# Designing a minibinder against RecX

The binder covers a largely helical surface of regulatory protein RecX from a Clostridiaceae bacterium, where greasy side chains lie among charged and polar ones. Every structure and binding change here is a computer's prediction rather than an observation.

Target: MKKISSDLKVEGLSDEERALRRRLQDARSEAISFLGLAKKPSGRVAQRLRDEGYDDDIVREVVRELADEGYLDDLAIARRQARQRRGRQAESHFALRQRLLQSGLAHDAVDTALDETLTDRELARDLLDTRFTPELKHLRAADTPPAEKRRLFMRIARLLGSRGFDSELIEELLRRH

Starting binder: MEELSEDEIWKTMVAFVAAIGYMAYLYNQLKNSGNEDGAEEVLEKLKKYQPEFLQFMEEVYDE

This is the structural model for those sequences.
Amino acid sequence: MKKISSDLKVEGLSDEERALRRRLQDARSEAISFLGLAKKPSGRVAQRLRDEGYDDDIVREVVRELADEGYLDDLAIARRQARQRRGRQAESHFALRQRLLQSGLAHDAVDTALDETLTDRELARDLLDTRFTPELKHLRAADTPPAEKRRLFMRIARLLGSRGFDSELIEELLRRH
Amino acid sequence: MEELSEDEIWKTMVAFVAAIGYMAYLYNQLKNSGNEDGAEEVLEKLKKYQPEFLQFMEEVYDE
């Protein structure tokens, strides 16, 4: 048997292992250079490394190492983004989740950040109260013509829909009469 | 003429308008991300959905 080969691997790295360590070191250096002084979504770093030709195993390991060392902090980014999407800027959890995942943030970081934020009902109410106060006053006025009320409802519902709120919630918040 | 209740009419209007709003948002997001095939799919759905909304409004309000 090849006990001598086993001993050499214990005391030193094989040529294959040394090549792997060098590629990991090169990929790591590329990722840190790409980051500079900024925090970026881990998926953006992963994409940069894939674009540079590193295979998936190397990309995954480097991203994991940088996250463990604090160079990547998807949760902090997700929390900041979720905090900013309130009031006039509110979005549903569905829309915000899609946008944050598309930016390259990790699924678990996005879900954690959303669990910590206001519910869709609270966000939609906040948006309604901060963005549409004059329209709501008109909707409640007894002398507002029915056609004008319909147009105001539709304008509000369209904006809420564009922020990803579902129609049942929108209907409930705008309650007809 | 359709004989929906006033509440049913209102809920249907909200559903149409909210869906149209979201489809327009989604189209822009897919376009901006470079997903032309996805954006075109959404646009085709929007093109079909808006006439359905207009037909509904005409049936309900005799227009």
């Amino acid at each position: 048997m090849k006990k001598i080969s086993s001993d050499l691997k214990v005391e030193g790295l094989s040529d294959e292992e040394r090549a792997l360590r060098r590629r990991l070191q090169d990929a790591r250096s590329e990722a840190i250079s790409f980051l500079g002084l900024a925090k970026k979504p881990s998926g953006r770093v992963a994409q940069r490394l894939r674009d540079e030709g590193y295979d998936d195993d190397i990309v995954r390991e480097v991203v994991r190492e940088l996250a463990d060392e604090g160079y990547l902090d998807d949760l902090a980014i997700a929390r900041r983004q979720a905090r900013q999407r309130r009031g006039r800027q509110a979005e549903s959890h569905f829309a915000l989740r899609q946008r944050l995942l598309q930016s390259g943030l990790a699924h678990d970081a996005v879900d954690t950040a959303l669990d910590e934020t206001l519910t869709d009902r609270e966000l939609a109410r906040d948006l309604l109260d901060t963005r549409f106060t004059p329209e709501l006053k008109h909707l409640r006025a007894a002398d507002t013509p029915p056609a004008e009320k319909r147009r105001l409802f539709m304008r509000i519902a369209r904006l809420l829909g564009s922020r990803g709120f579902d129609s049942e919630l929108i209907e409930e918040l705008l309650r007809r009469h | 003429m359709e004989e929906l209740s006033e509440d049913e009419i209102w809920k249907t209007m909200v559903a149409f308008v909210a869906a149209i709003g979201y489809m327009a948002y989604l189209y822009n997001q897919l376009k901006n991300s470079g997903n032309e095939d996805g954006a075109e799919e959404v646009l085709e759905k929007l093109k079909k959905y808006q006439p359905e909304f207009l037909q509904f409004m005409e049936e309900v309000y005799d227009e």

The binder has two helices and 63 residues, so any higher residue number belongs to the target. Each candidate is made from the baseline, the best design so far, and compared with it.

## Helix 1 and the target around E171

Q: Binder D7 sits near the like charge of target E171. Does D7→N leave predicted binding better or worse?

A: Neither; it looks about equal, and the baseline stands. N7 only grazes E171, and binder W10 loses target R176. Removing the charge clash brings no evident net benefit.

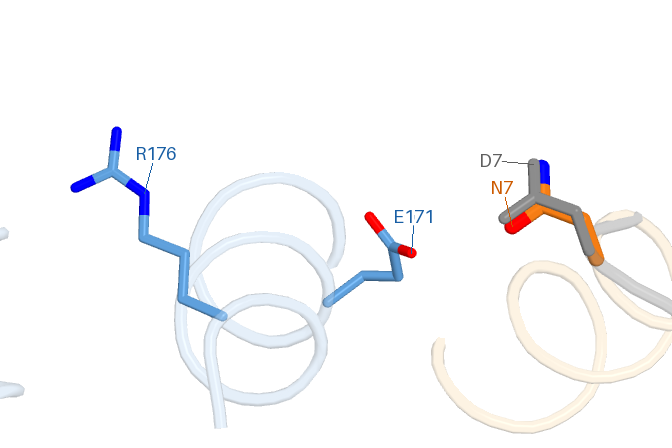
D7→N near E171 and R176, with the old side chain gray, the new one orange and target residues blue. Each close-up shows one of several predicted models, with close polar atoms joined by dashes; the discussion ignores those that don't recur across predictions.

Q: Binder V14 rests against target I170 and E171. Assume V14→I is introduced. Is binding predicted to drop?

A: No, it is predicted to rise, and I14 is carried forward. It keeps the same partners, so its extra carbon probably fills the space more snugly.

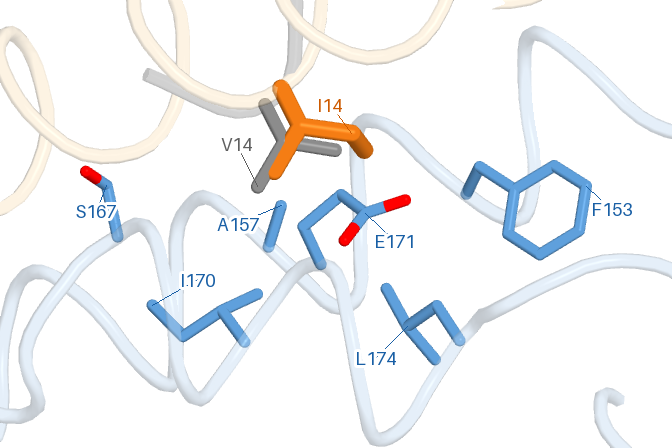
V14→I among A157, I170 and E171.

Q: Binder W10 touches target F153, M13 touches M154, and Y22 touches F94 and G164. Is a candidate with W10→E, M13→Y and Y22→H predicted to be better, worse or the same?

A: Worse. The binder shifts: E10 forms a salt bridge with target K149, while Y13 and H22 hydrogen-bond to the backbone of R150 and F165. These polar links may not repay the lost packing, including binder I14 against I170.

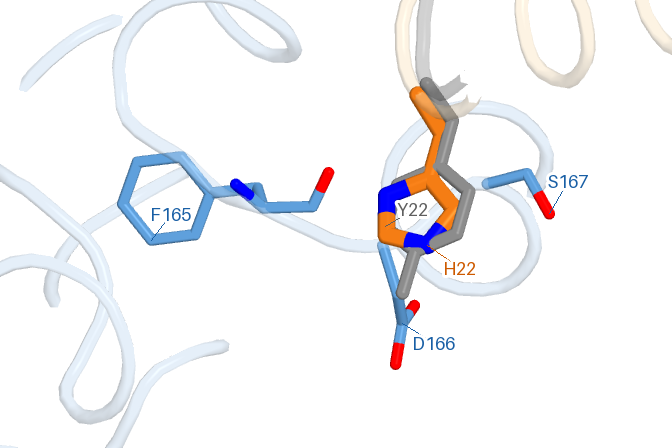
Y22→H near F165, D166 and S167, with the old binder laid onto the new pose.

Q: Binder W10 leans on target F153. Does W10→F alone make modelled binding better or worse?

A: Better, and F10 joins the baseline. It contacts F153, E171 and L174, suggesting that the smaller ring seats more comfortably in this patch.

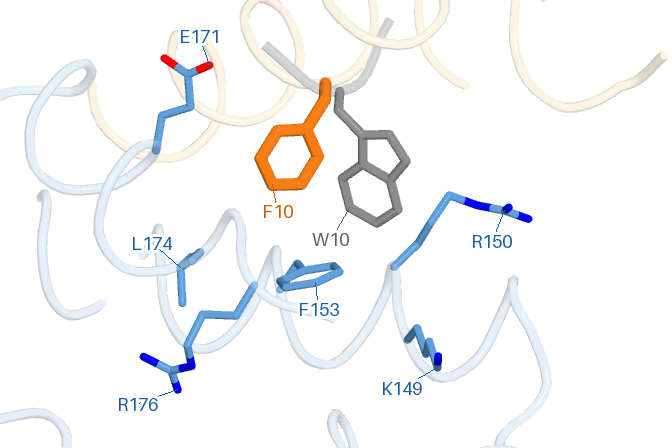
W10→F beside F153, E171 and L174.

## The length of helix 1

Q: Binder D7, close to E171, now forms a salt bridge with target R175; A18 meets S167, and I20 brushes R158. With D7→E, A18→K and I20→R, is binding predicted to drop?

A: Yes, sharply, and no reliable binding position emerges. Lysine may crowd S167, or arginine may repel R158, but the substitutions cannot be judged separately.

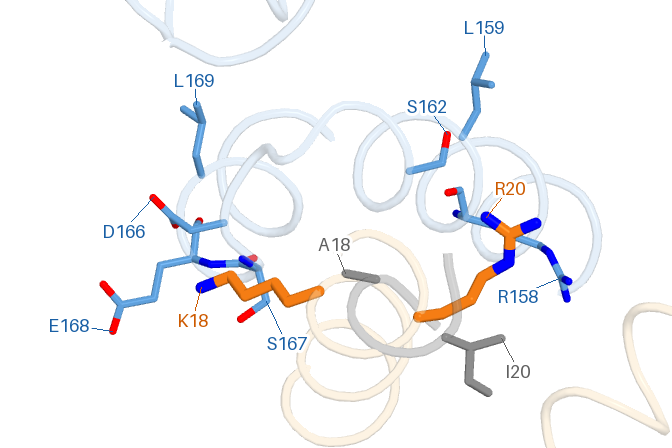
A18→K and I20→R near R158 and S167, overlaid on the baseline pose.

Q: Binder Y25 lies against target S162, and S33 grazes Q102. Is the Y25→H, S33→E candidate expected to bind better, worse or the same?

A: Better, and both are kept. H25 still meets S162, and E33 still only grazes Q102, so the contacts do not explain the gain.

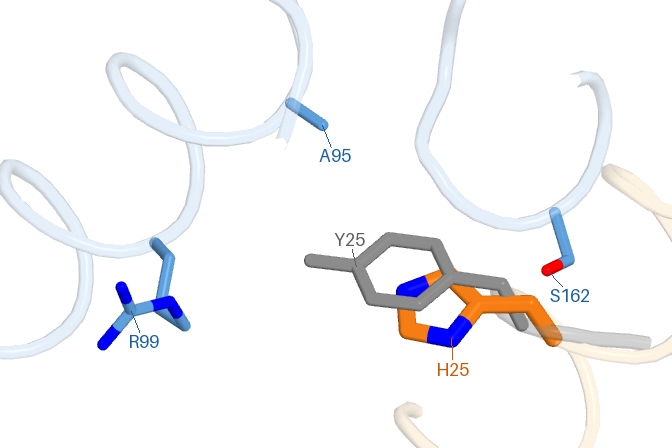
Y25→H near A95, R99 and S162.

Q: Binder F10 contacts target F153, E171 and R175. Does F10→L leave predicted binding better or worse?

A: Much worse. L10 retains only F153, and binder M57 loses target M154. Leucine is greasy too, but apparently cannot span this patch as a flat ring can.

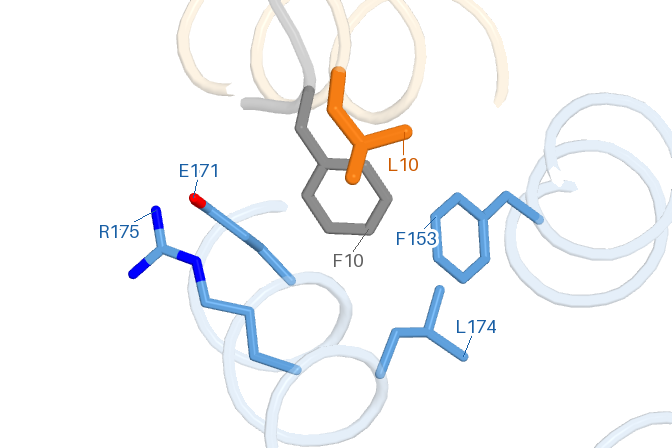
F10→L among F153, E171, L174 and R175.

Q: Binder G21 lightly touches target R158, G161 and S162. Suppose we make G21→W. Is binding predicted to fall?

A: Yes, a long way. The binder sits differently, and W21 finds no lasting partner. Glycine probably allows a close approach that a bulky ring blocks.

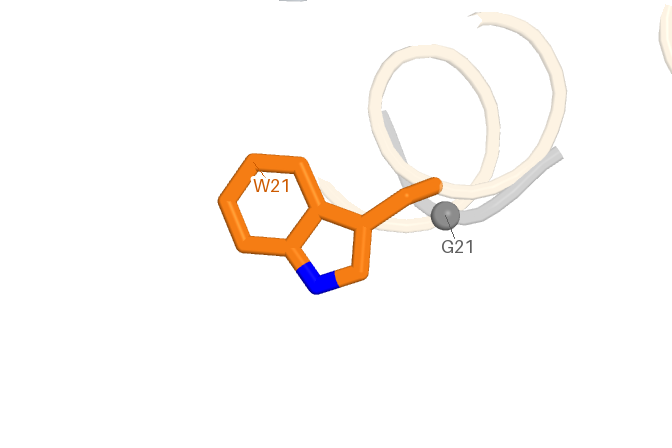
G21→W, with the old binder laid onto the new pose and no target residue close enough to draw.

Q: Binder A15 skims target S167, A18 rests on it, and I20 skims R158. Is predicted binding better, worse or the same with A15→L, A18→S and I20→V?

A: Far worse. L15 now presses on S167, S18 hydrogen-bonds to it, and V20 still skims R158, while the salt bridge from binder D7 to R175 disappears. Crowding around S167 is one possibility, but added contacts evidently do not guarantee a gain.

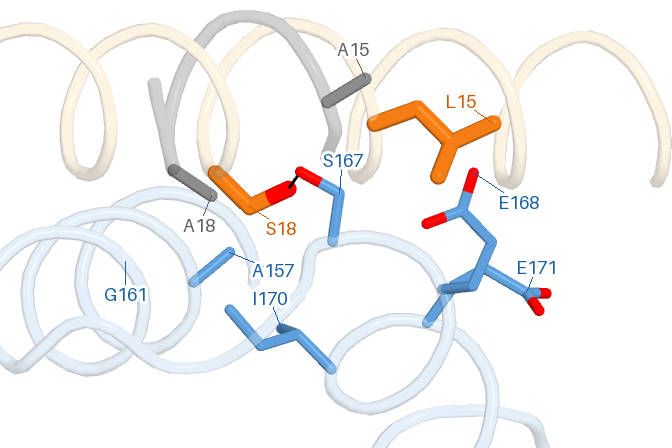
A18→S and A15→L around G161, S167 and E168.

Q: Binder I14 nestles against target A157, I170 and E171, and A18 against S167. Do I14→M and A18→H make computed binding better or worse?

A: Much worse, with no dependable placement of the binder. Either longer side chain could overfill this close-fitting stretch.

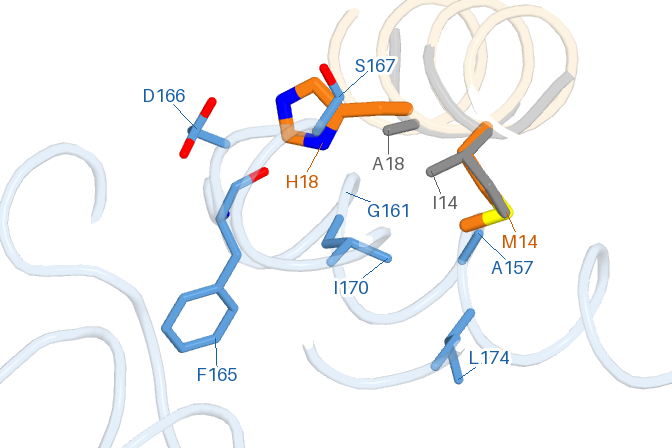
I14→M and A18→H near A157, S167 and I170, overlaid on the baseline pose.

## Where both helices meet the target

Q: Binder K11 contacts target E171, Y22 contacts F94 and G164, and F53, on helix 2, contacts M154. Assume K11→L, Y22→R and F53→L. Is binding predicted to drop?

A: Yes, steeply, and the complex has no trustworthy arrangement. Two aromatic rings and a positive charge beside E171 go at once, and any of those losses might matter.

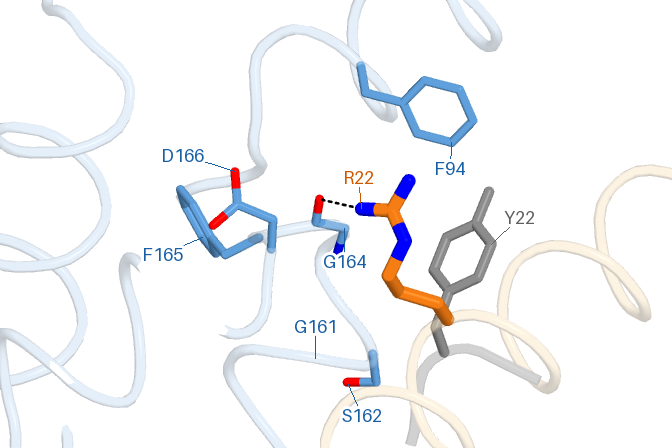
Y22→R near F94, S162 and G164.

Q: Binder F10 meets target F153, E171 and R175; A18 meets S167; Y22 meets F94 and G164. Is the F10→H, A18→I, Y22→L candidate predicted to be better, worse or the same?

A: Far worse, and where it would sit is uncertain. This is the fourth unsuccessful candidate to enlarge A18, which hints at limited room, although other substitutions accompany it every time.

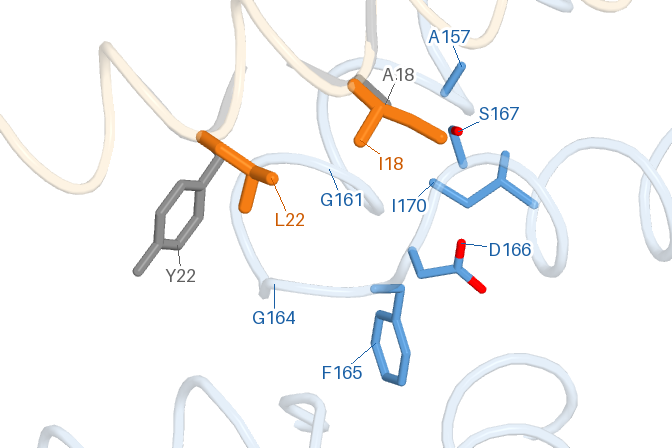
Y22→L and A18→I near G161, G164 and S167, overlaid on the baseline pose.

Q: Binder F53 lies on target M154. Does F53→Y leave modelled binding better or worse?

A: Much worse. Y53 hardly reaches M154, binder M57 loses it, and I14 loses target A157. The added hydroxyl probably disturbs a tight, greasy cluster.

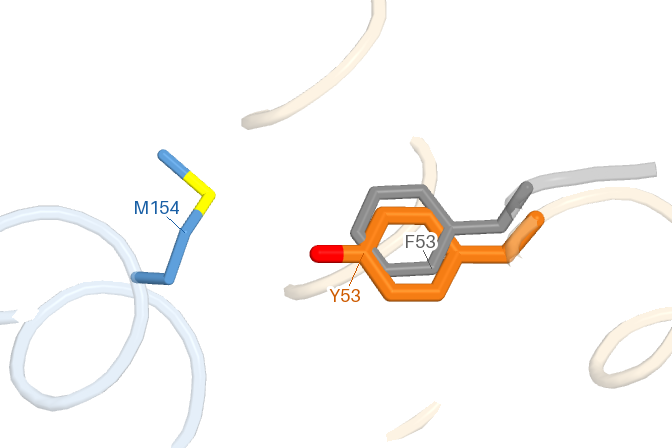
F53→Y beside M154.

Q: Binder K11 runs alongside target E171. If K11→L is introduced by itself, is binding predicted to drop?

A: Yes, heavily. The binder takes a different position, with L11 against F153, L174 and R175. Leucine may be drawn to the patch that F10 occupies in the baseline. This substitution could alone account for the earlier decline with K11→L, Y22→R and F53→L.

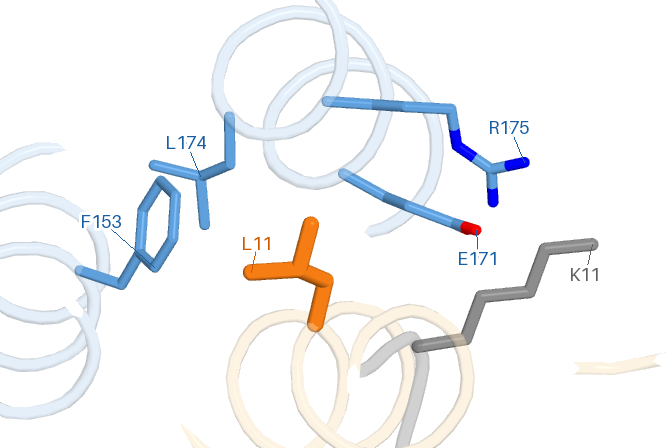
K11→L near F153, E171, L174 and R175.

Q: Binder M13 touches target M154, and V17 touches M154, A157 and R158. Is the M13→Y, V17→W candidate expected to be better, worse or the same?

A: Far worse. Y13 keeps M154 and hydrogen-bonds to the R150 backbone, but W17 loses A157, and binder Y22 loses G164. The added bulk may prop the helix away from the target.

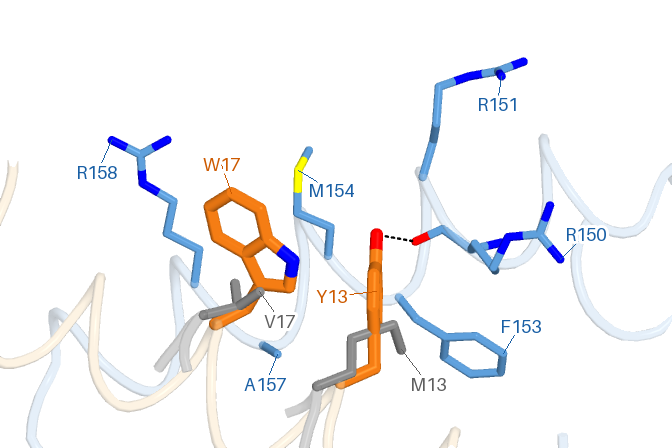
V17→W and M13→Y near R150, M154, A157 and R158.

Q: Return to binder K11, beside target E171. Does K11→F leave predicted binding better or worse?

A: Much worse. Like leucine, F11 settles on F153, L174 and R175. The binder shifts, separating its D7 from R175 and its I14 from I170. Lysine probably helps keep the helix aligned, both by complementing E171 and by being ill-suited to the greasy patch.

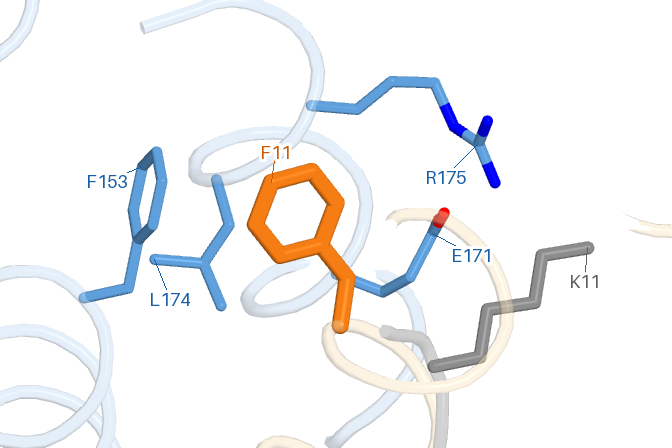
K11→F near F153, E171, L174 and R175.

Q: Binder V17 contacts target M154, A157 and R158, H25 contacts S162, and Y49 has no consistent partner on the target. With V17→S, H25→S and Y49→A, is binding predicted to drop?

A: No, it is predicted to rise, and all three enter the baseline. S17 keeps M154 and A157, S25 hydrogen-bonds to the S162 backbone, and A49 stays clear of the target. Binder M13 gains R150 and F153, though Y22 loses G164. Smaller side chains may let the helix settle closer, but no single substitution can take the credit.

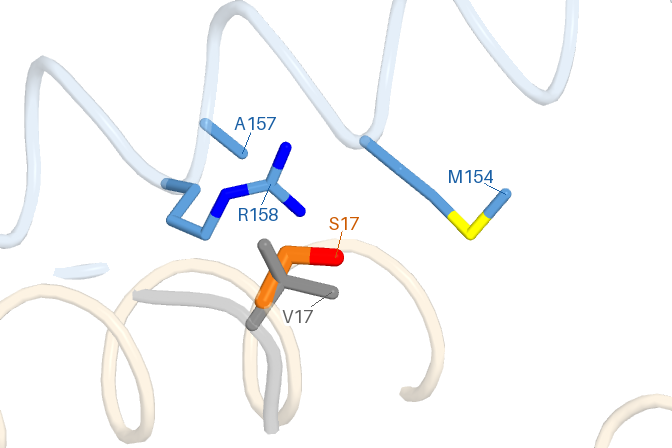
V17→S beside M154, A157 and R158.

Q: Binder Q29 just reaches target Q98. Is the Q29→K candidate predicted to bind better, worse or the same?

A: About the same, so Q29 stays. K29 makes no persistent contact, suggesting that this edge position contributes little.

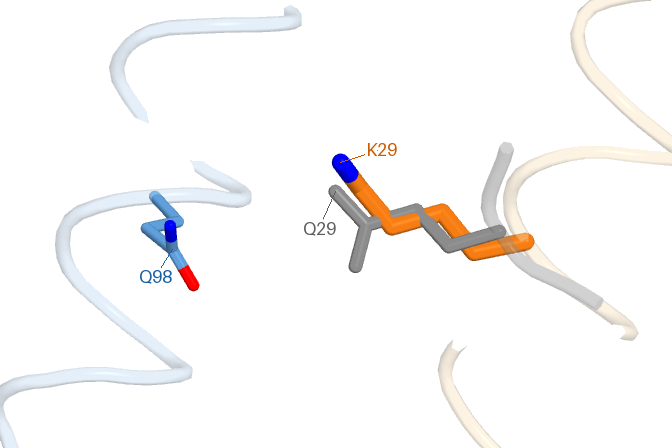
Q29→K near Q98.

## The whole interface

The best design overall carries W10→F, V14→I, V17→S, Y25→S, S33→E and Y49→A. It is predicted to bind far better than the starting binder, with a confidently modelled interface.

Final binder: MEELSEDEIFKTMIAFSAAIGYMASLYNQLKNEGNEDGAEEVLEKLKKAQPEFLQFMEEVYDE

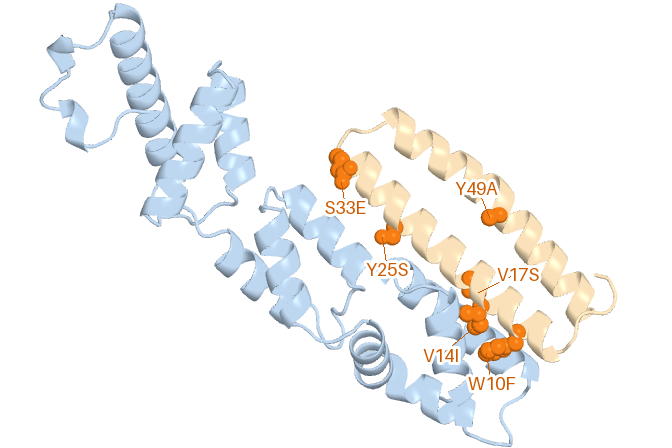
The final complex, with the target pale blue, the binder pale orange and side chains that differ from the start as orange spheres.

The predictions favor a closely fitted greasy core: phenylalanine at binder position 10 against target F153 and L174, isoleucine at 14 against A157 and I170, and F53 joining M13 and M57 around M154. Around that core they favor K11 beside target E171, and retain salt bridges from binder D7 to R175 and from E63 to R150, along with Y22 against F94.

Where helix 1 passes target A157 through S167, small side chains appear to suit: S17, A18, G21 and S25, although only position 21 is tested alone. The predictions argue against bulk in that stretch, greasy replacements at 11, leucine at 10 and an added hydroxyl at 53.